Fitting a nanobody to a Williamsia acetyltransferase

The starting design is a 115-residue nanobody: QVQLQESGGGLVQAGGSLRLSCAVSGITISDYTMYWYRQAPGKQRELVAIIYTDDFTGYADSAKGRFTISRDNTKNTVYLQMDNLKPEDTAVYYCNAYRDYTSYWGQGTQVTVSS

Its target is a GNAT family acetyltransferase from Williamsia: MPSAHGVVNPVSPRPSGHGPTTPNARVWVAHTPDQAVGMVCLTEYTRMPSPRTSAAGSWGYLGHLYVRPEYRGVGIGARLVDCLLHNAEVRGYRKVILSPSELSMPLYSRHGFTRDNDVMVRRL

Predicted structure:
């Protein structure tokens, strides 16, 4: 049985990364004492200010939510999402969006996500 | 009315310790996830420590091993013990209570760490 002692901590972006890390992203990692067992990423998007709106509007994209299969079902995913949403609130984001899977829908619904059908997609 | 009042900040030399308190009224802290955040001048507010409703804790990398979050449910108070303080810990520290998209903030307490 996975440990209930999983700890969720923020991880700052590092400048030496060879991956797709950007300064507008925040990552949280869930750990047992000896290993990482889950993660989630919040990517910030910012609207340019305009003469009609003095405040830049920012929103977030929730991505890369993952919990190792042997650690699922004990609340780690929910804690990762809680940390991410709290950070989005602290930063004043207008919204957080994501692309759910069928298996992840109940988790996101419990955290207040709802479907929005106003998004149009052009695949390339 | 929900009120969160931080106290215990001040001026301390590097290597020193401080204990912050967050006295809470209007809600029962055992029902909330409690956070400490901090904000240095010109920077965004950043997470320091979390204590969940089941008393598990989490810490930002900058706080691990030096800071300890705790709570006393009988006094409805959350604490942040800060040891081995460094100049980069200088900030306003805020207590936060969070549940079900409802967030309550304190007014903050200034911590200044001199070298």
């Amino acid at each position: 049985m996975p440990s209930a002692h999983g700890v969720v901590n923020p991880v700052s972006p590092r400048p030496s990364g060879h991956g797709p890390t950007t300064p507008n992203a925040r990552v949280w990692v869930a750990h047992t004492p000896d290993q990482a067992v889950g993660m989630v990423c919040l990517t910030e998007y910012t609207r340019m200010p305009s003469p009609r709106t003095s405040a830049a509007g920012s929103w977030g994209y929730l991505g890369h939510l993952y919990v190792r299969p042997e650690y699922r079902g004990v609340g780690i995913g929910a804690r990762l999402v809680d940390c991410l949403l709290h950070n989005a609130e602290v930063r004043g984001y207008r919204k957080v969006i994501l692309s759910p899977s069928e298996l992840s829908m109940p988790l996101y619904s419990r955290h207040g996500f709802t479907r929005d059908n106003d998004v149009m997609v052009r695949r390339l | 009315q929900v009120q969160l009042q931080e106290s215990g900040g001040g001026l301390v030399q590097a290597g020193g310790s401080l204990r912050l308190s967050c006295a809470v009224s209007g809600i029962t802290i055992s029902d909330y996830t409690m956070y400490w955040y901090r904000q240095a001048p010109g920077k965004q507010r950043e997470l320091v420590a979390i204590i969940y409703t089941d008393d598990f804790t989490g810490y930002a990398d900058s706080a691990k091993g030096r800071f300890t979050i705790s709570r006393d449910n009988t006094k409805n108070t959350v604490y942040l013990q800060m040891d081995n303080l460094k100049p980069e810990d200088t900030a306003v520290y805020y207590c936060n209570a969070y549940r079900d998209y409802t967030s309550y903030w304190g007014q903050g307490t200034q911590v200044t760490v001199s070298s």

Numbering runs sequentially along each chain, without an antibody scheme. The nanobody gathers Tyr35, Tyr37, Asn96 and Tyr98 around His86 on a target helix, while its framework covers target Val90 and Arg91. Its CDR2 region meets target Arg79 and the target's N-terminal stretch. Every structure and binding effect here is computed rather than measured. Each trial alters the best design so far, called the template.

In CDR2, Phe56 rests against target Ala4, His5 and Arg79. Is Phe56→His predicted to bind better, worse or the same? About the same, so the template stays. Histidine keeps only the His5 contact, which suggests that the others contribute little in this pose.

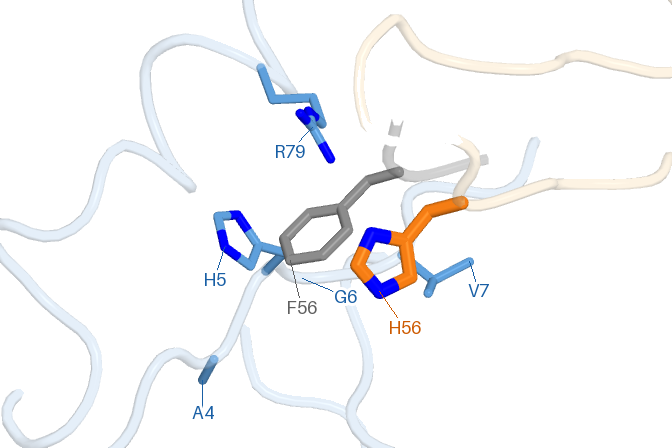
Phe56→His, with the old side chain gray, the new one orange, and target residues including Ala4, His5 and Arg79 blue. These views use one predicted model apiece and draw its polar contacts as dashes; the text follows the consensus of the predictions, so the two can differ.

Binder Ile50, also in CDR2, only grazes target Val8 and Cys83. With Ile50→Phe, would predicted binding suffer? No, it improves, and this becomes the template. The ring settles against Cys83 and the nanobody shifts, leaving target Asn9 and Pro10 while its framework Leu47 meets target Trp28 and Cys83. A larger hydrophobic group probably helps seat this face on the helix.

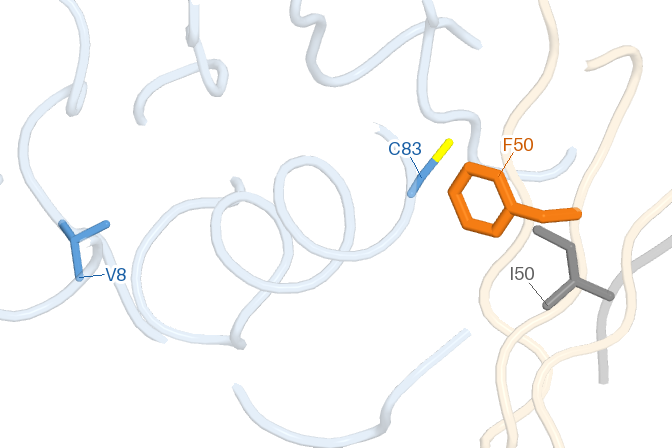
Ile50→Phe beside target Val8 and Cys83.

Binder Phe50 now touches target Cys83, while binder Tyr59 lies against target His31 and pairs backbones with Val29. Would Phe50→Trp with Tyr59→Asp loosen the modelled grip? No, it tightens, and both changes are carried forward. Trp50 spans target Trp28, Leu80 and Cys83, and Asp59 keeps the backbone pairing while hydrogen bonding to His31. Either change could account for the gain.

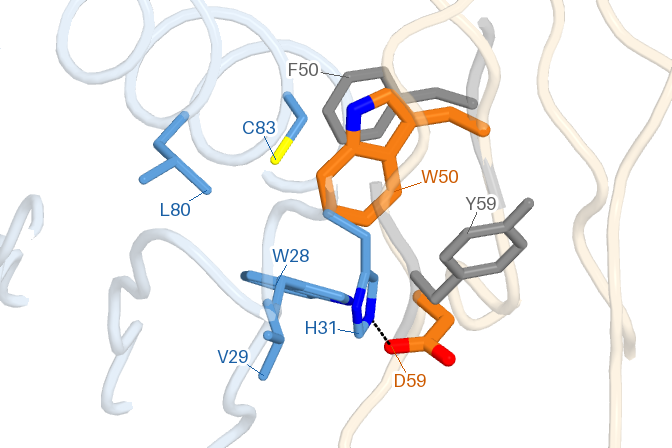
Phe50→Trp and Tyr59→Asp with target Trp28, Val29, His31, Leu80 and Cys83.

Binder Asp59 holds target Val29 and His31, and Tyr98 in CDR3 leans on target His86. Would Asp59→Trp with Tyr98→His help or hurt the predicted interaction? They hurt it badly and are dropped. The variant has no reliable placement on the target, so contacts cannot tell us which change is responsible.

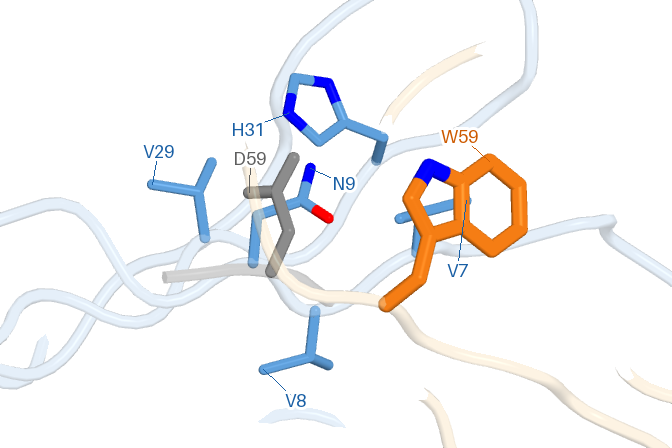
Asp59→Trp with target Val7, Val8, Asn9, Val29 and His31.

In CDR2, Tyr52 lies along target Arg79 and hydrogen bonds to its backbone. If Tyr52→Trp were the only difference, would computed binding remain the same? No, it increases, giving a new template. Tryptophan gives up the hydrogen bond but covers target Ala30, Arg79, Leu80 and Cys83. Bridging strand and helix with a broad ring appears to be worth more than that bond.

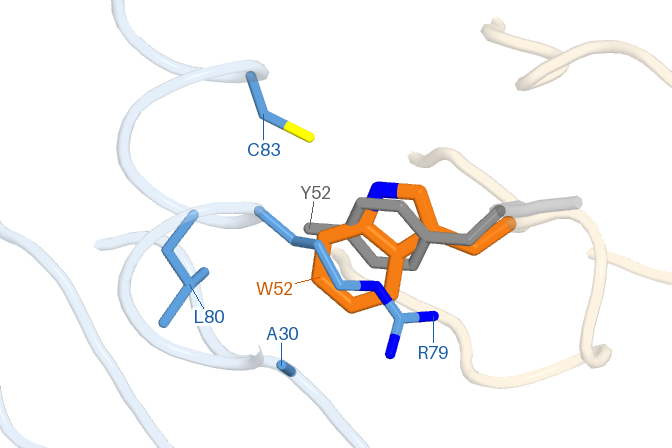
Tyr52→Trp with target Ala30, Arg79, Leu80 and Cys83.

Binder Phe56 now touches target Thr32 and Ile76, and Asn96 in CDR3 hydrogen bonds to target His86. How does Phe56→His with Asn96→His look for predicted binding? Very poor, and neither is kept. His96 still bonds to His86, but His56 finds no lasting partner, the pose moves, and binder Tyr35 and Tyr37 lose some helix contacts. His56 is tolerated in the starting pose, but its surroundings differ here, so either change may be at fault.

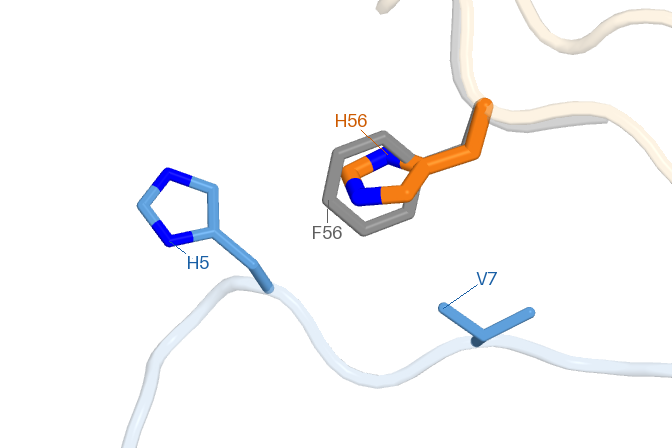
Phe56→His near target His5 and Val7, with the old binder laid onto the new pose.

Binder Trp50 sits on target Trp28, Leu80 and Cys83, and binder Phe56 on target Thr32 and Ile76. Is Trp50→Tyr with Phe56→Tyr better, worse or the same? Far worse in the prediction, and the template stands. No dependable pose emerges. Burying hydroxyl groups in largely nonpolar surroundings may be costly, though there are no contacts to confirm this.

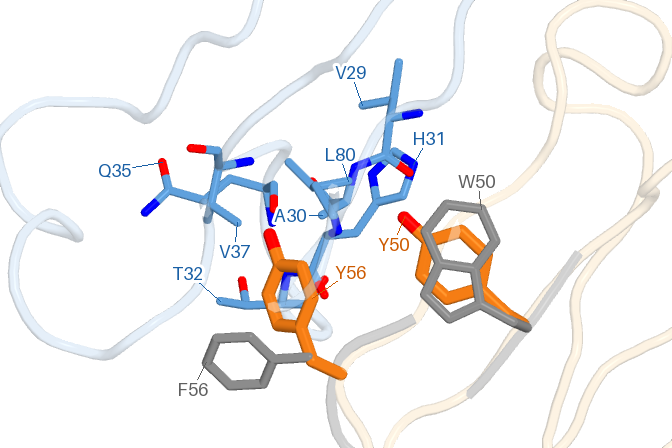
Trp50→Tyr and Phe56→Tyr laid onto the earlier design's pose, near target Ala30, His31, Thr32 and Leu80.

In CDR1, Tyr35 covers target Cys83 and His86, while Gly58 in CDR2 skims target Val29, Ala30 and His31. With Tyr35→Leu and Gly58→Tyr, would modelled binding suffer? Yes, severely, and both are discarded. Leu35 retains only His86. Tyr58 reaches target Ala30, Arg79 and Leu80 in a shifted pose, and binder Trp52 loses Ala30 and Leu80, so the two rings may be competing for space.

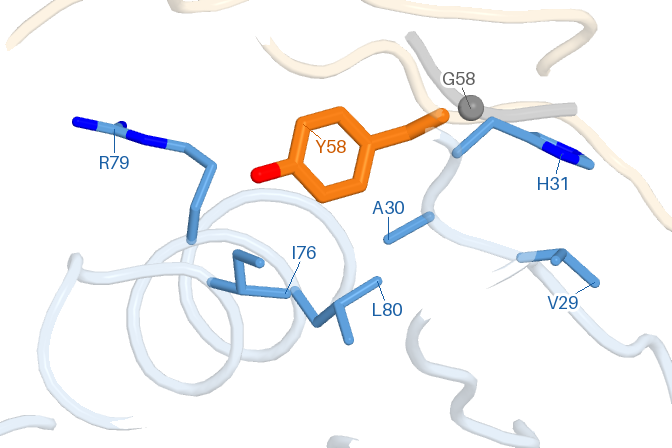
Gly58→Tyr among target Val29, Ala30, His31, Ile76, Arg79 and Leu80.

The template still has Trp50 on target Trp28, Leu80 and Cys83, and Phe56 on target Thr32 and Ile76. Would Trp50→Phe with Phe56→Ile weaken its predicted hold? No, the hold strengthens, and both enter the template. Phe50 meets target Ala30 and Cys83, Ile56 keeps Ile76, and the backbone of binder Leu47 gains hydrogen bonds to target Trp28 and Asn87. With bulky Trp52 present, smaller neighbours may fit more closely, although neither change is tested alone.

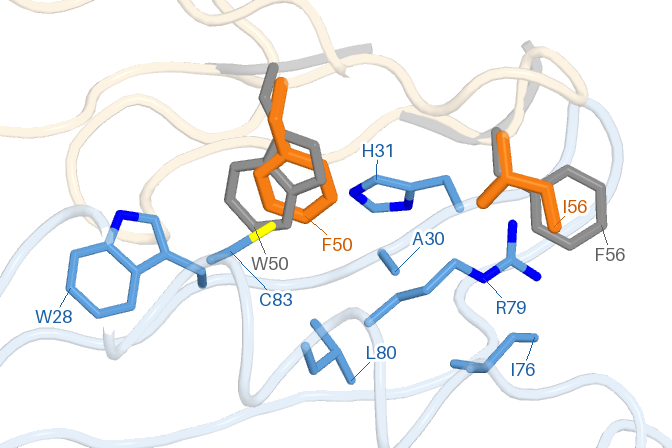
Trp50→Phe and Phe56→Ile with target residues including Trp28, Ala30, Ile76 and Cys83.

Binder Phe50 presses on target Ala30 and Cys83. Would Phe50→Ser help or hurt? It hurts predicted binding, so phenylalanine stays. Serine scarcely reaches Cys83, and binder Trp52 loses target Ala30 and Ile76. A small polar side chain probably leaves this hydrophobic patch underfilled.

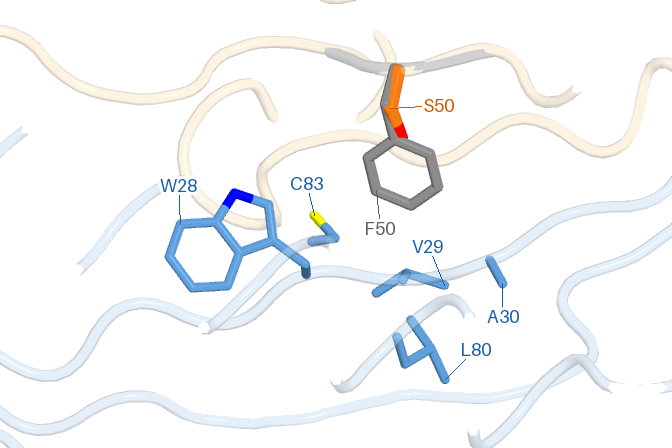
Phe50→Ser with target Trp28, Val29, Ala30, Leu80 and Cys83.

Binder Asp59 pairs backbones with target Val29 and hydrogen bonds to His31. With Asp59→Leu alone, would computed binding remain the same? Yes, roughly, and the template keeps aspartate. Leucine loses the His31 bond but preserves the backbone pairing, which seems the more important link.

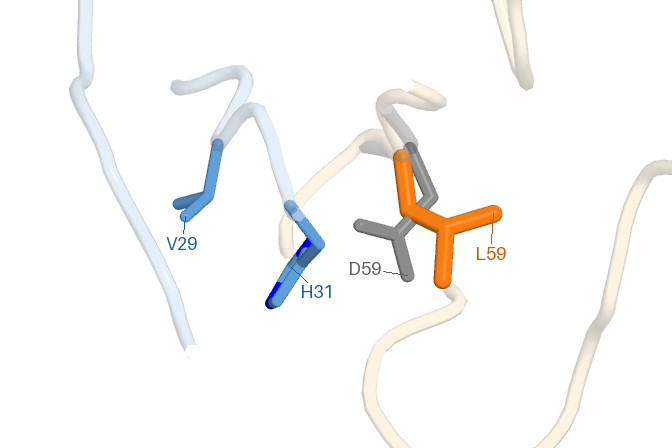
Asp59→Leu beside target Val29 and His31.

Binder Tyr35 lies on target Cys83 and His86, and binder Asp59 bonds to target Val29 and His31. How does Tyr35→Met with Asp59→Phe look? Unremarkable: predicted binding is about level, and neither is adopted. Methionine touches the same helix residues, while phenylalanine keeps the backbone bond and rests on His31. Each plausibly does enough of its predecessor's job.

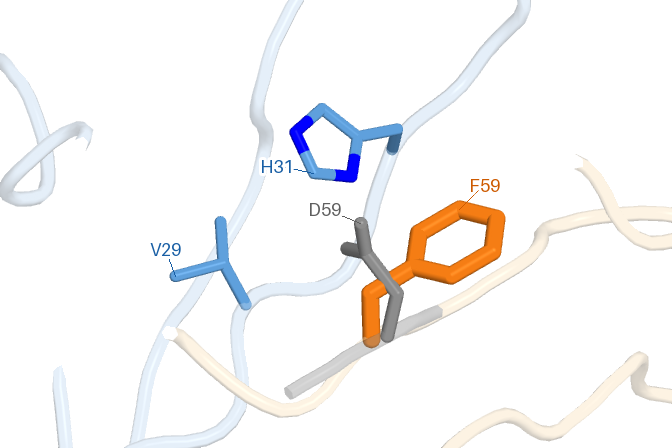
Asp59→Phe beside target Val29 and His31.

Binder Trp52 spreads over target Ala30, Ile76, Arg79, Leu80 and Cys83, while binder Asp59 holds target Val29 and His31. Is Trp52→Glu with Asp59→Leu expected to bind better, worse or the same? Much worse, with no trustworthy pose, and the pair is dropped. Since Leu59 alone makes little difference, Glu52 is the likely cause. Even with Arg79 nearby, a carboxylate is presumably a poor substitute for a wide nonpolar surface.

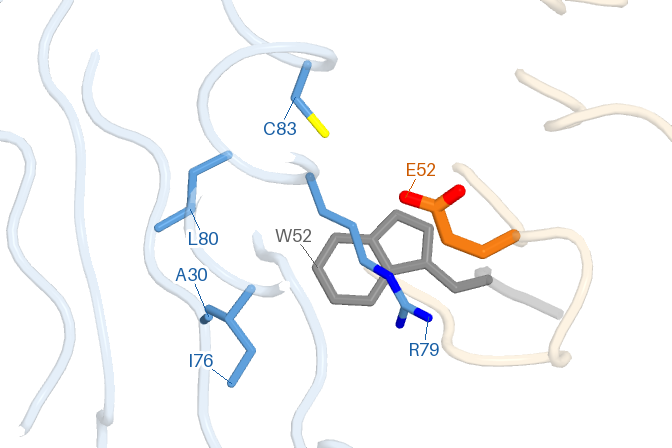
Trp52→Glu with target Ala30, Ile76, Arg79, Leu80 and Cys83.

Binder Gly58 brushes the target strand from Val29 to His31. With Gly58→Val, would predicted binding suffer? Yes, greatly, so glycine remains. Valine touches target Trp28 and Ala30, but binder Tyr37 loses target His86 and the Asn87 backbone, despite making a different bond to Asn87. As with tyrosine here, added bulk seems to disturb the fit against the helix.

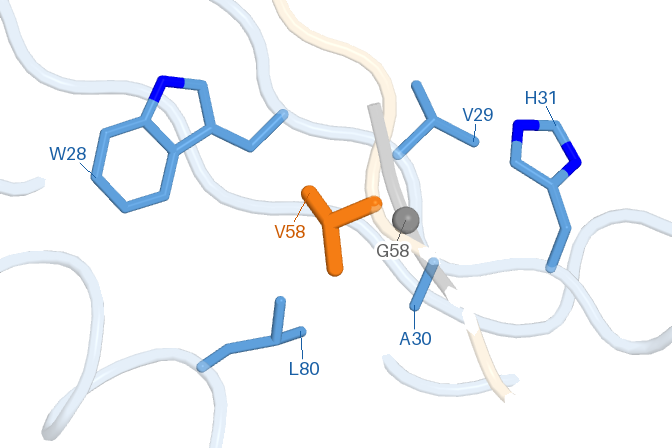
Gly58→Val with target Trp28, Val29, Ala30, His31 and Leu80.

Binder Phe50 contacts target Ala30 and Cys83, and Ser103 in CDR3 hydrogen bonds to target His86. Would Phe50→Leu with Ser103→Asp loosen the modelled grip? No, it stays about the same, and the template is unchanged. Leucine still reaches Cys83 and aspartate still bonds to His86. Position 50 may need suitably shaped hydrophobic bulk more than a ring, though Asp103 could be masking a loss.

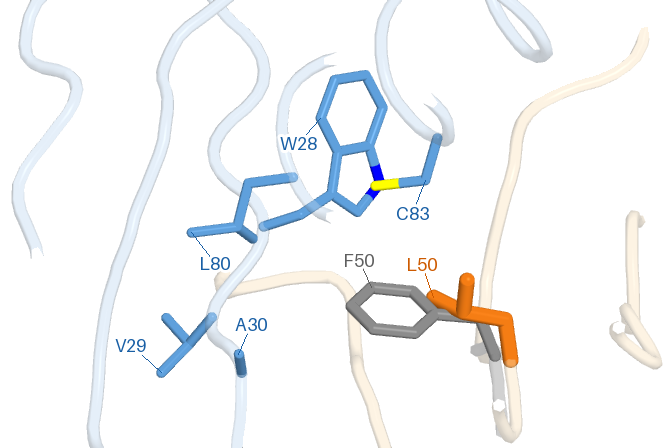
Phe50→Leu with target Trp28, Val29, Ala30, Leu80 and Cys83.

In CDR2, Asp54 forms a salt bridge with target Arg79, and binder Tyr98 rests on target His86. Would Asp54→Ile with Tyr98→Phe help or hurt? Predicted binding falls sharply, and neither is kept. Phe98 still touches His86, whereas Ile54 has no stable contact, and binder Phe50 and Trp52 both lose target Ala30. The missing salt bridge is the likelier cause, but this trial does not isolate it.

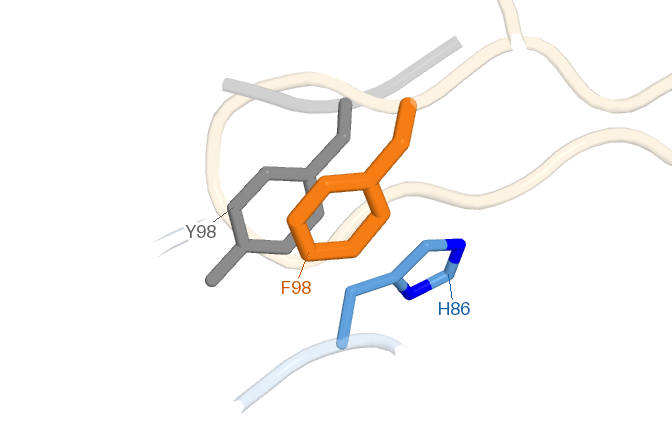
Tyr98→Phe beside target His86.

The best design overall carries Ile50→Phe, Tyr52→Trp, Phe56→Ile and Tyr59→Asp. It is predicted to bind far better than the start, and its interface is modelled with confidence.

Its sequence is: QVQLQESGGGLVQAGGSLRLSCAVSGITISDYTMYWYRQAPGKQRELVAFIWTDDITGDADSAKGRFTISRDNTKNTVYLQMDNLKPEDTAVYYCNAYRDYTSYWGQGTQVTVSS

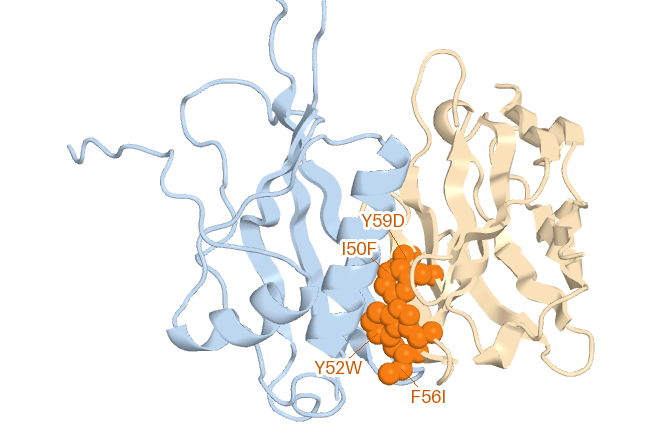
The final complex, with the target pale blue, the binder pale orange and side chains that differ from the start as orange spheres.

The predictions favor a binder that fills the hydrophobic surface between the target's strand at Trp28 and Ala30 and its helix from Ile76 to Cys83. On the nanobody, that means tryptophan at 52, phenylalanine or perhaps leucine at 50, and a nonpolar residue such as isoleucine at 56, alongside Leu47. Binder Thr57, Asp59 and Asp61 pair their backbones with the target strand, and position 59 accepts aspartate, leucine or, with Met35, phenylalanine.

The favored design also keeps an acid at 54 facing target Arg79, surrounds target His86 with binder Tyr35, Tyr37, Asn96, Tyr98 and Ser103, and holds framework contacts with target Val90 and Arg91. The predictions argue against a small polar residue at binder position 50, an acid at 52, and bulk in place of Gly58, where new contacts come at the expense of established ones.